# Substitutions in a minibinder against an NAD(P)H-binding protein

The target was an NAD(P)H-binding protein from Actinomycetes.

Target sequence: MTESPTYLVTGAGGGTAGMSPQVVTRLLDRGEKVRAMVHRDDARADALRAQGAEVIAGDLTNPVDVFAAMSGVTRMFFNMSVSPDYLQATTVVCVAAEELGGLDVLVNMSQMTVSQMTATSTAESKHQRLHWLAERVINWSGVPAVHIRPTVLLENPLFGMLAARSIRETGQLSLP

Starting minibinder: SRRIVVRELDDSRYRVYLVDDGVETEIAEIELPSSRPDQDDVIFEAALAVLRSAPDDVEVVRS

Co-folded model of the target and the binder:
């Protein structure tokens, strides 16, 4: 009997408009086996379970939690709020990917500005710099990785909605 | 209806557009690993499946 891939989605405890909860929904709609990692086991976690996801609560900076979440996982969507702990969490995930093995792909949620940055550029924010560094850590680890670098329009549904409306009404892109 | 259009920039980079009523809006860039042994459709489709902007019946076009 052939086993289906198991997907891990991190950052899944965000609001329904957030990227990770929607990734979970789309994967489940396709019939995929999904584990969602949330920071707290609360009503949002229960909603994910009601959709059919396996839910695990934990801290991405804690290796015990990350190893438990990544156990048996073959595909992973890595998304996390950017904070001072972001590089630590990225590194722990990469260590777990190396030691556990079996991960076919890590899909990393990065940011569009990274494609324009260099090691010494200074026009970007500290959060954008952390995304750049996280990509380097992931790439050095050797894990097969896909970096998705969304624009602000994709990351902020209100901006995306306003931009689409503006184009339809004026024929031009106009952002507040 | 809306479509996701993915255009190849080079061997490892793709630009993603939302096409809505004929209007193209760049929404993301995807970089694939150069060292992966198979750049098969499964990895590429998994990356596209996680992009949030697609409605239920979005057609994905690969170049």
């Amino acid at each position: 009997m052939t086993e289906s891939p198991t997907y891990l989605v991190t950052g899944a405890g965000g609001g329904t408009a957030g990227m990770s909860p929607q990734v979970v929904t789309r994967l489940l709609d396709r019939g995929e086996k999904v584990r969602a990692m949330v920071h707290r086991d609360d009503a949002r976690a229960d909603a994910l379970r009601a959709q059919g996801a396996e839910v695990i609560a934990g801290d991405l900076t804690n290796p015990v939690d990350v190893f438990a979440a990544m156990s048996g996982v073959t595909r992973m969507f890595f998304n996390m709020s950017v904070s001072p702990d972001y590089l630590q969490a990225t590194t722990v995930v990469c260590v777990a990917a190396e030691e556990l093995g079996g991960l076919d792909v890590l899909v990393n949620m990065s940011q569009m500005t990274v494609s324009q940055m260099t090691a010494t550029s200074t026009a970007e924010s500290k959060h954008q710099r952390l995304h750049w560094l996280a990509e380097r850590v992931i790439n050095w680890s050797g894990v097969p990785a896909v970096h998705i670098r969304p624009t602000v329009l994709l990351e902020n549904p209100l901006f995306g909605m306003l931009a689409a409306r503006s184009i339809r009404e004026t024929g031009q892109l106009s952002l507040p | 209806s809306r479509r996701i259009v993915v255009r190849e920039l080079d061997d490892s980079r793709y630009r993603v557009y939302l096409v809505d009523d004929g209007v193209e809006t760049e929404i993301a860039e995807i970089e694939l690993p150069s060292s992966r042994p198979d750049q098969d459709d499964v990895i590429f489709e998994a990356a596209l499946a996680v992009l949030r902007s697609a409605p239920d019946d979005v057609e994905v076009v690969r170049s």

All structures were computer models, and their effects on binding were predicted rather than measured.

## Step 1: Glu29→Asp

Glu29→Asp, in the binder's third strand, made predicted binding much weaker than that of the starting design, the first baseline. Glu29 had packed against target Met112 and joined target Arg149 through a backbone hydrogen bond and a salt bridge. Aspartate kept the charge with less reach, but no reliable pose emerged to show what had changed.

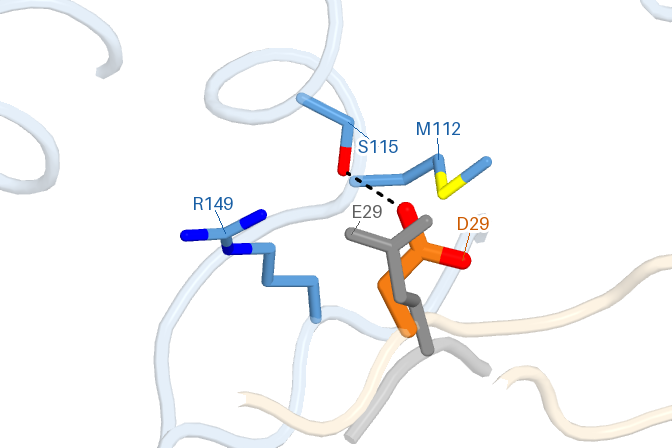
Glu29→Asp near target Met112, Ser115 and Arg149, with the old side chain gray, the new one orange and target residues blue. The close-ups each come from a single predicted structure, whose polar contacts are dashed; the text counts only contacts that most of the models share.

## Step 2: Glu29→Asp and Ala49→Arg

Combining Glu29→Asp with Ala49→Arg left predicted binding about level with the baseline. In a shifted pose, Asp29 lacked the salt bridge but kept the backbone bond and hydrogen-bonded to target Ser115. On the binder's helix, Arg49 lay against target Arg26, which alanine had only grazed. Despite their like charges, Arg49 apparently offset the cost of Asp29. Neither substitution was kept.

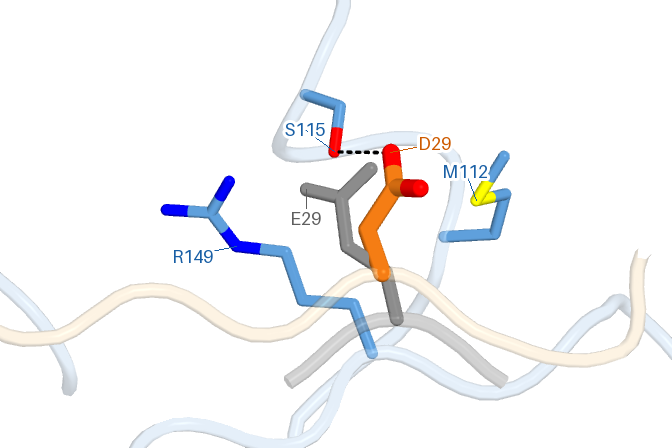
Glu29→Asp beside target Met112, Ser115 and Arg149.

## Step 3: Ile27→Val

With Ile27→Val, the binder was predicted to bind better. This third-strand residue retained its backbone pairing with target Thr151, gave up another hydrogen bond to it, and now touched target Leu154. Binder Ile30 also settled against target Ile148. Valine's smaller, still β-branched side chain may have let the strand fit more closely. This design became the baseline.

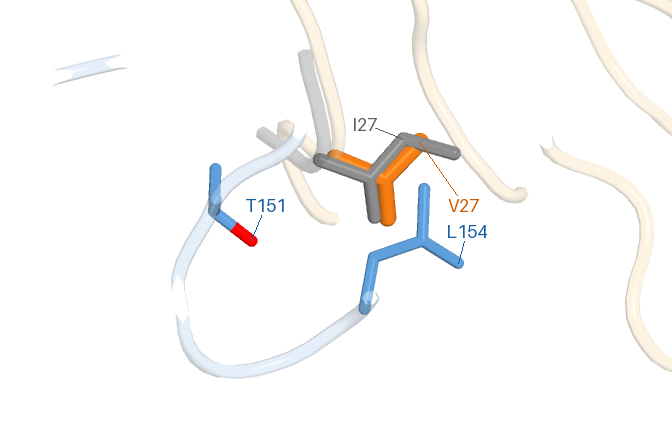
Ile27→Val beside target Thr151 and Leu154.

## Step 4: Ala49→Glu

Ala49→Glu was predicted to diminish binding and was set aside. Glutamate preserved alanine's packing on target Phe77 and added a salt bridge to target Arg30. However, binder Glu45, a helical turn away, lost its contacts with target Tyr7 and Arg75, so the new bridge may have come at a neighbor's expense.

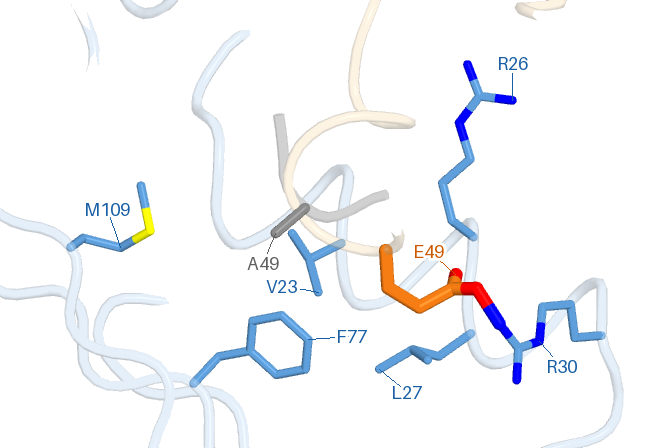
Ala49→Glu among target Val23, Arg26, Leu27, Arg30, Phe77 and Met109.

## Step 5: Arg36→Asn and Glu45→Lys

The pair Arg36→Asn and Glu45→Lys scored below the baseline and was discarded. Arg36, in a binder loop, had formed a salt bridge and a hydrogen bond with target Asp104. Glu45 had engaged target Tyr7, Arg30 and Arg75. Neither replacement held a lasting contact. Lysine plausibly suited those arginines poorly, although the cost could not be divided between the substitutions.

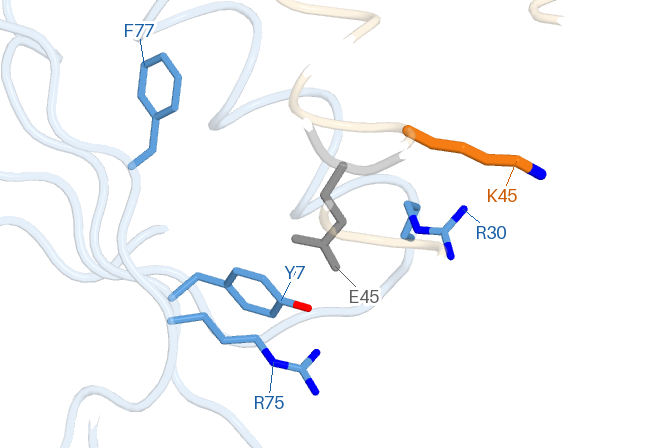
Glu45→Lys near target Tyr7, Arg30, Arg75 and Phe77.

## Step 6: Pro33→Val and Ala49→Glu

Together, Pro33→Val and Ala49→Glu were predicted to stabilize the complex, and both entered the baseline. Pro33, in the third strand, had rested on target Asn139 and His147. Val33 packed on target Asn139 and Ala145 and formed a backbone hydrogen bond with the latter. The pose shifted, bringing binder Ile43 onto target Val105, Pro144 and Val146. Glu49 again paired with target Arg30, though close to the like-charged target Glu32.

Since Glu49 alone had scored lower, valine made the difference. Unlike proline, it has a backbone NH, which probably extended the strand pairing.

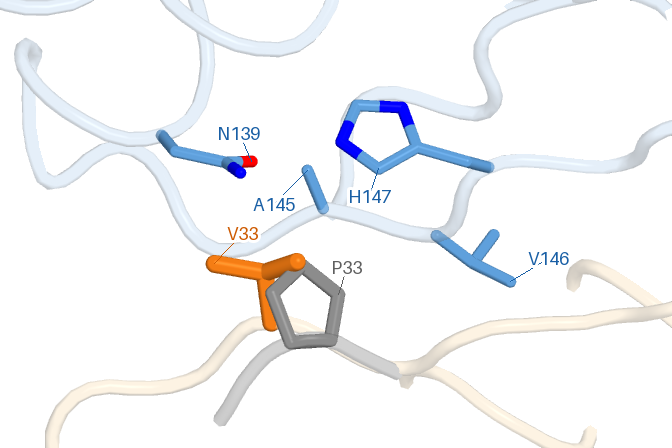
Pro33→Val beside target Asn139, Ala145, Val146 and His147.

## Step 7: Val33→Ala and Ile43→Met

Predicted binding was far weaker with Val33→Ala and Ile43→Met, so neither was retained. Ala33 kept the backbone bond to target Ala145 but no longer reached target Asn139. On the helix, flexible Met43 left the hydrophobic patch that isoleucine had covered, and binder Glu49 lost its salt bridge. Reduced packing at either position could have contributed.

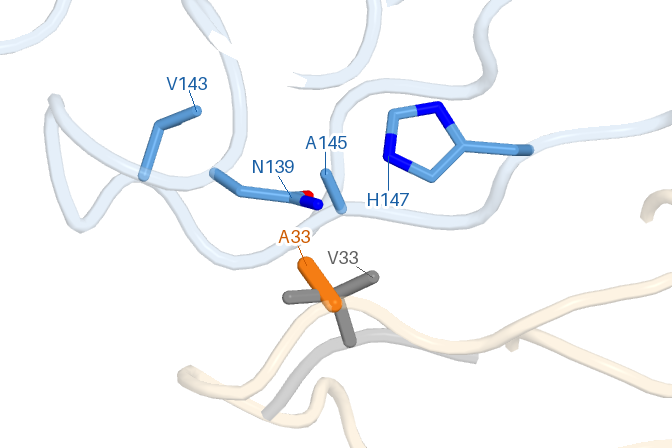
Val33→Ala near target Asn139, Val143, Ala145 and His147.

## Step 8: Ile43→Glu

Ile43→Glu scored about the same as the baseline, which stayed in place. Glutamate gave up target Pro144 and Val146 but still packed on target Val105 and hydrogen-bonded to the backbone of target Ala145. Binder Glu49 also gained a salt bridge to target Arg75. Polar contacts seemingly compensated for lost hydrophobic ones.

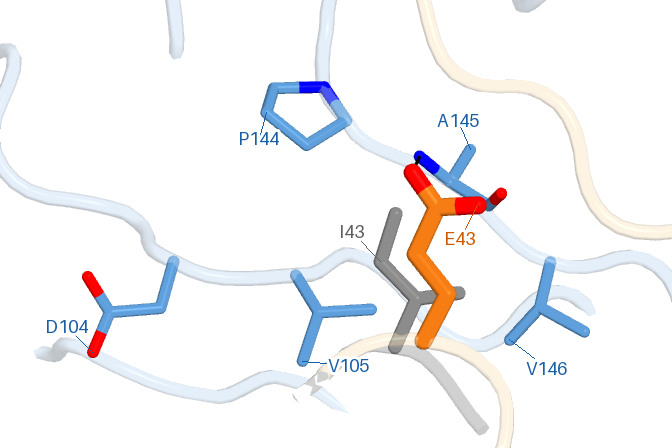
Ile43→Glu among target Asp104, Val105, Pro144, Ala145 and Val146.

## Step 9: Pro55→Leu

Pro55→Leu, in the loop after the helix, was predicted to boost binding and was carried forward. Proline had merely brushed target Gln22, whereas leucine packed on target Leu154 and made a backbone hydrogen bond to target Arg26. Binder Ser53 and Ala54 also gained contacts with target Met19, Gln22 and Arg30. A freer backbone and a longer nonpolar side chain probably helped seat the helix's end.

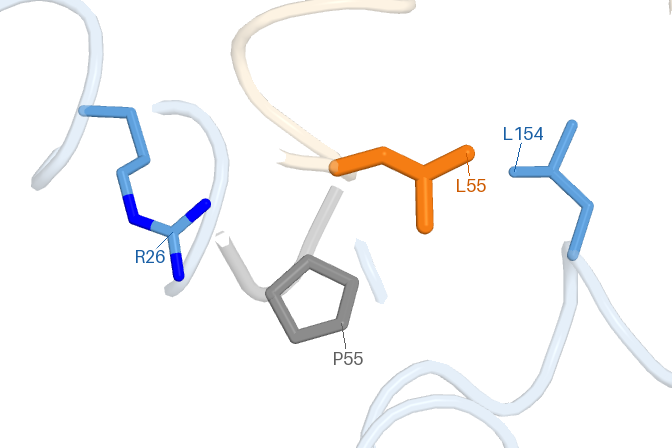
Pro55→Leu near target Arg26 and Leu154, with the old binder superimposed on the new pose.

## Step 10: Ala46→Pro and Asp56→Leu

Introducing Ala46→Pro and Asp56→Leu was predicted to destabilize the complex greatly, and the baseline stood. Pro46 touched target Arg75 and Val105 as alanine had, but proline tends to distort a helix. In the following loop, Leu56 traded aspartate's salt bridge with target Arg26 for a glancing contact with target Met161. Either change might have been responsible.

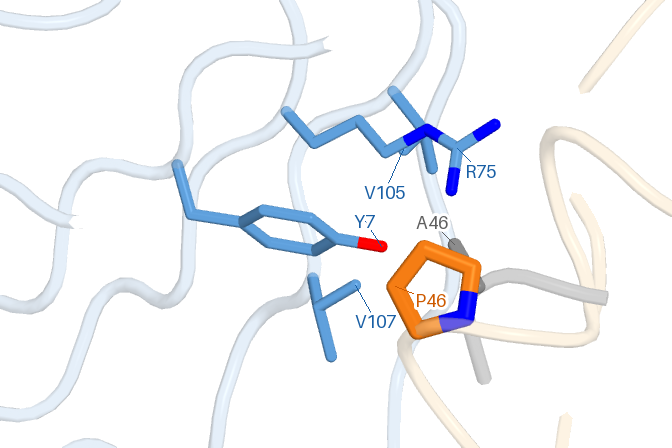
Ala46→Pro near target Tyr7, Arg75, Val105 and Val107.

## Step 11: Val42→Arg

The Val42→Arg variant scored far below the baseline and was dropped. This helix position had scarcely contacted the target, and arginine added a salt bridge to target Asp104. Elsewhere, however, binder Ile30 left target Ile148, and binder Glu31 approached the like-charged target Glu135. Accommodating the long side chain may have disturbed the strand.

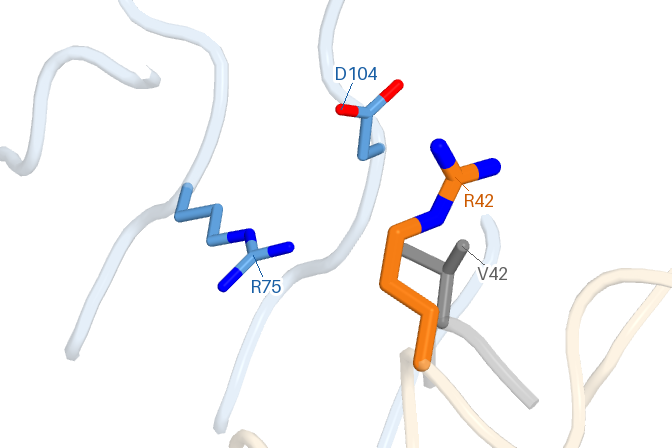
Val42→Arg near target Arg75 and Asp104.

## Step 12: Ala28→Gln and Asp56→Tyr

With Ala28→Gln and Asp56→Tyr, the binder was predicted to bind much worse, and both were rejected. Ala28, in the third strand, had lightly touched target Met112, Leu154 and the stretch from Ile148 to Thr151. Glutamine might have crowded that space, while tyrosine could not replace Asp56's salt bridge. Without a dependable pose, both explanations remained tentative.

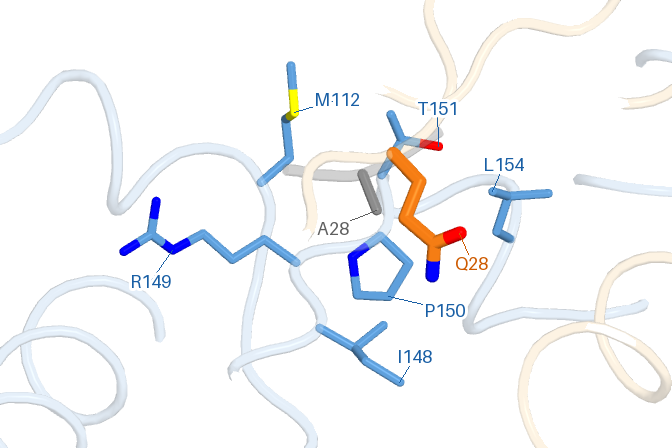
Ala28→Gln among target Met112, Ile148, Arg149, Pro150, Thr151 and Leu154.

## Step 13: Glu45→Gln

Glu45→Gln left predicted binding essentially unchanged and was not adopted. The neutral amide lost the salt bridge to target Arg75 and found no stable partner. That bridge therefore seemed to contribute little in this baseline.

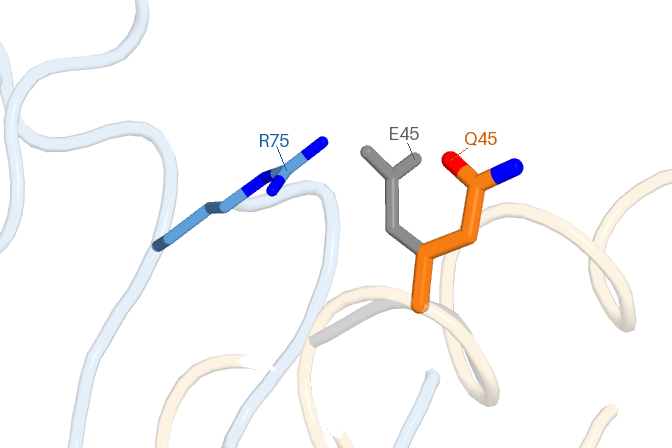
Glu45→Gln beside target Arg75.

## Step 14: Leu32→Phe

Leu32→Phe was predicted to diminish binding sharply, so leucine stayed. This third-strand residue had only skimmed target Ala145 and Val146. Phenylalanine packed on Val146, but binder Ile30 lost target Ile148, and binder Gln39 and Ile43 lost target Pro144. The ring may have wedged its neighbors away.

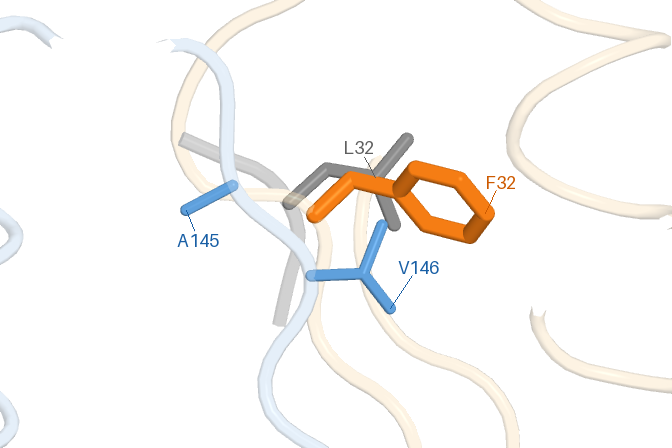
Leu32→Phe beside target Ala145 and Val146.

## Step 15: Arg52→Tyr

Arg52→Tyr, late in the helix, gave weaker predicted binding and was not kept. Arginine had packed against target Arg30 despite their shared charge, whereas tyrosine made only slight contact with target Arg26. The lost packing may have outweighed any relief from repulsion.

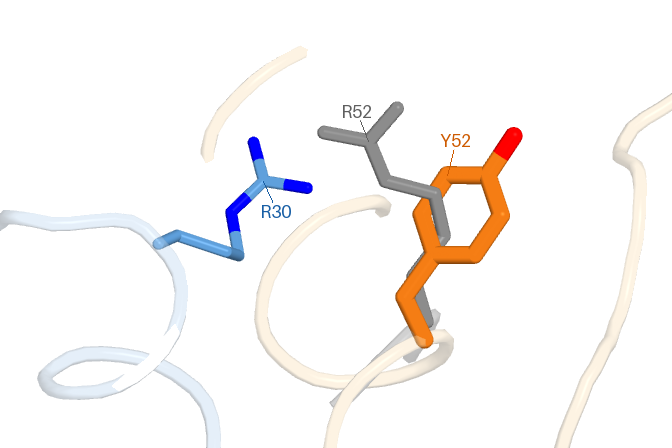
Arg52→Tyr near target Arg30.

## Step 16: Ile30→Asn

After Ile30→Asn, the design scored far below the baseline and was rejected. Isoleucine had packed from the third strand onto target Ile148, a nonpolar partner ill suited to asparagine. The variant yielded no trustworthy pose, so lost hydrophobic packing was only a likely cause.

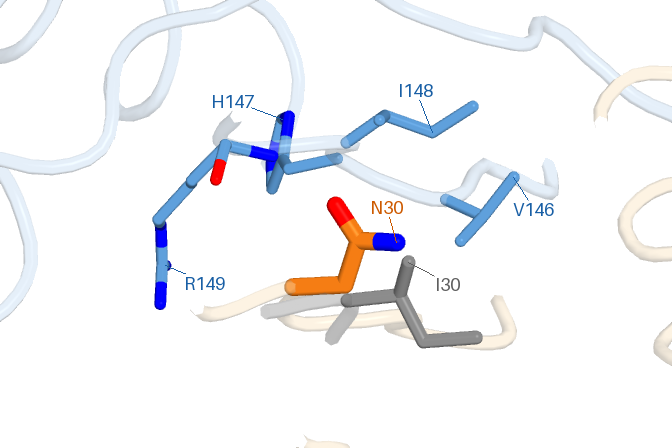
Ile30→Asn near target Val146, His147, Ile148 and Arg149, with the variant superimposed on the earlier pose.

## The resulting design

The best design came from step 9 and carried Ile27→Val, Pro33→Val, Ala49→Glu and Pro55→Leu. It was predicted to bind far better than the starting design, with a confidently modelled interface.

Final sequence: SRRIVVRELDDSRYRVYLVDDGVETEVAEIELVSSRPDQDDVIFEAALEVLRSALDDVEVVRS

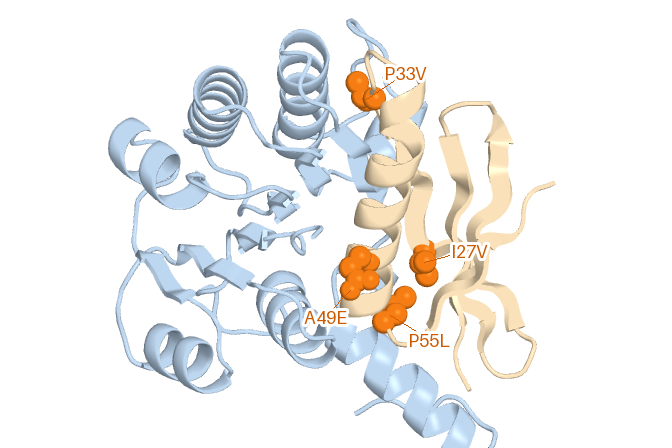
The final complex, with the target pale blue, the binder pale orange and side chains that differ from the start shown as orange spheres.

## What this target wanted from a binder

The predictions favored a binder strand whose backbone paired with target Ala145, His147, Arg149 and Thr151. Valine suited binder positions 27 and 33, hydrophobic Ile30 covered target Ile148, and Glu29 and Glu31 were long enough to form salt bridges with target Arg149.

Alongside, the favored helix laid nonpolar Ala46, Val50 and Leu51 over target Phe77, Val105, Val107 and Ile148, and the next loop placed Leu55 on target Leu154. Binder Glu49 and Asp56 met target Arg30 and Arg26, although Glu49 appeared in a better-scoring design only with Val33. Position 43 tolerated glutamate, and position 45 glutamine.

The predictions disfavored phenylalanine at 32, arginine at 42, tyrosine at 52, asparagine at 30 and aspartate alone at 29. Proline at 46, glutamine at 28, lysine at 45 and removal of Asp56 were suspect, but were tested only in pairs. A new contact was generally a poor bargain when it displaced existing packing.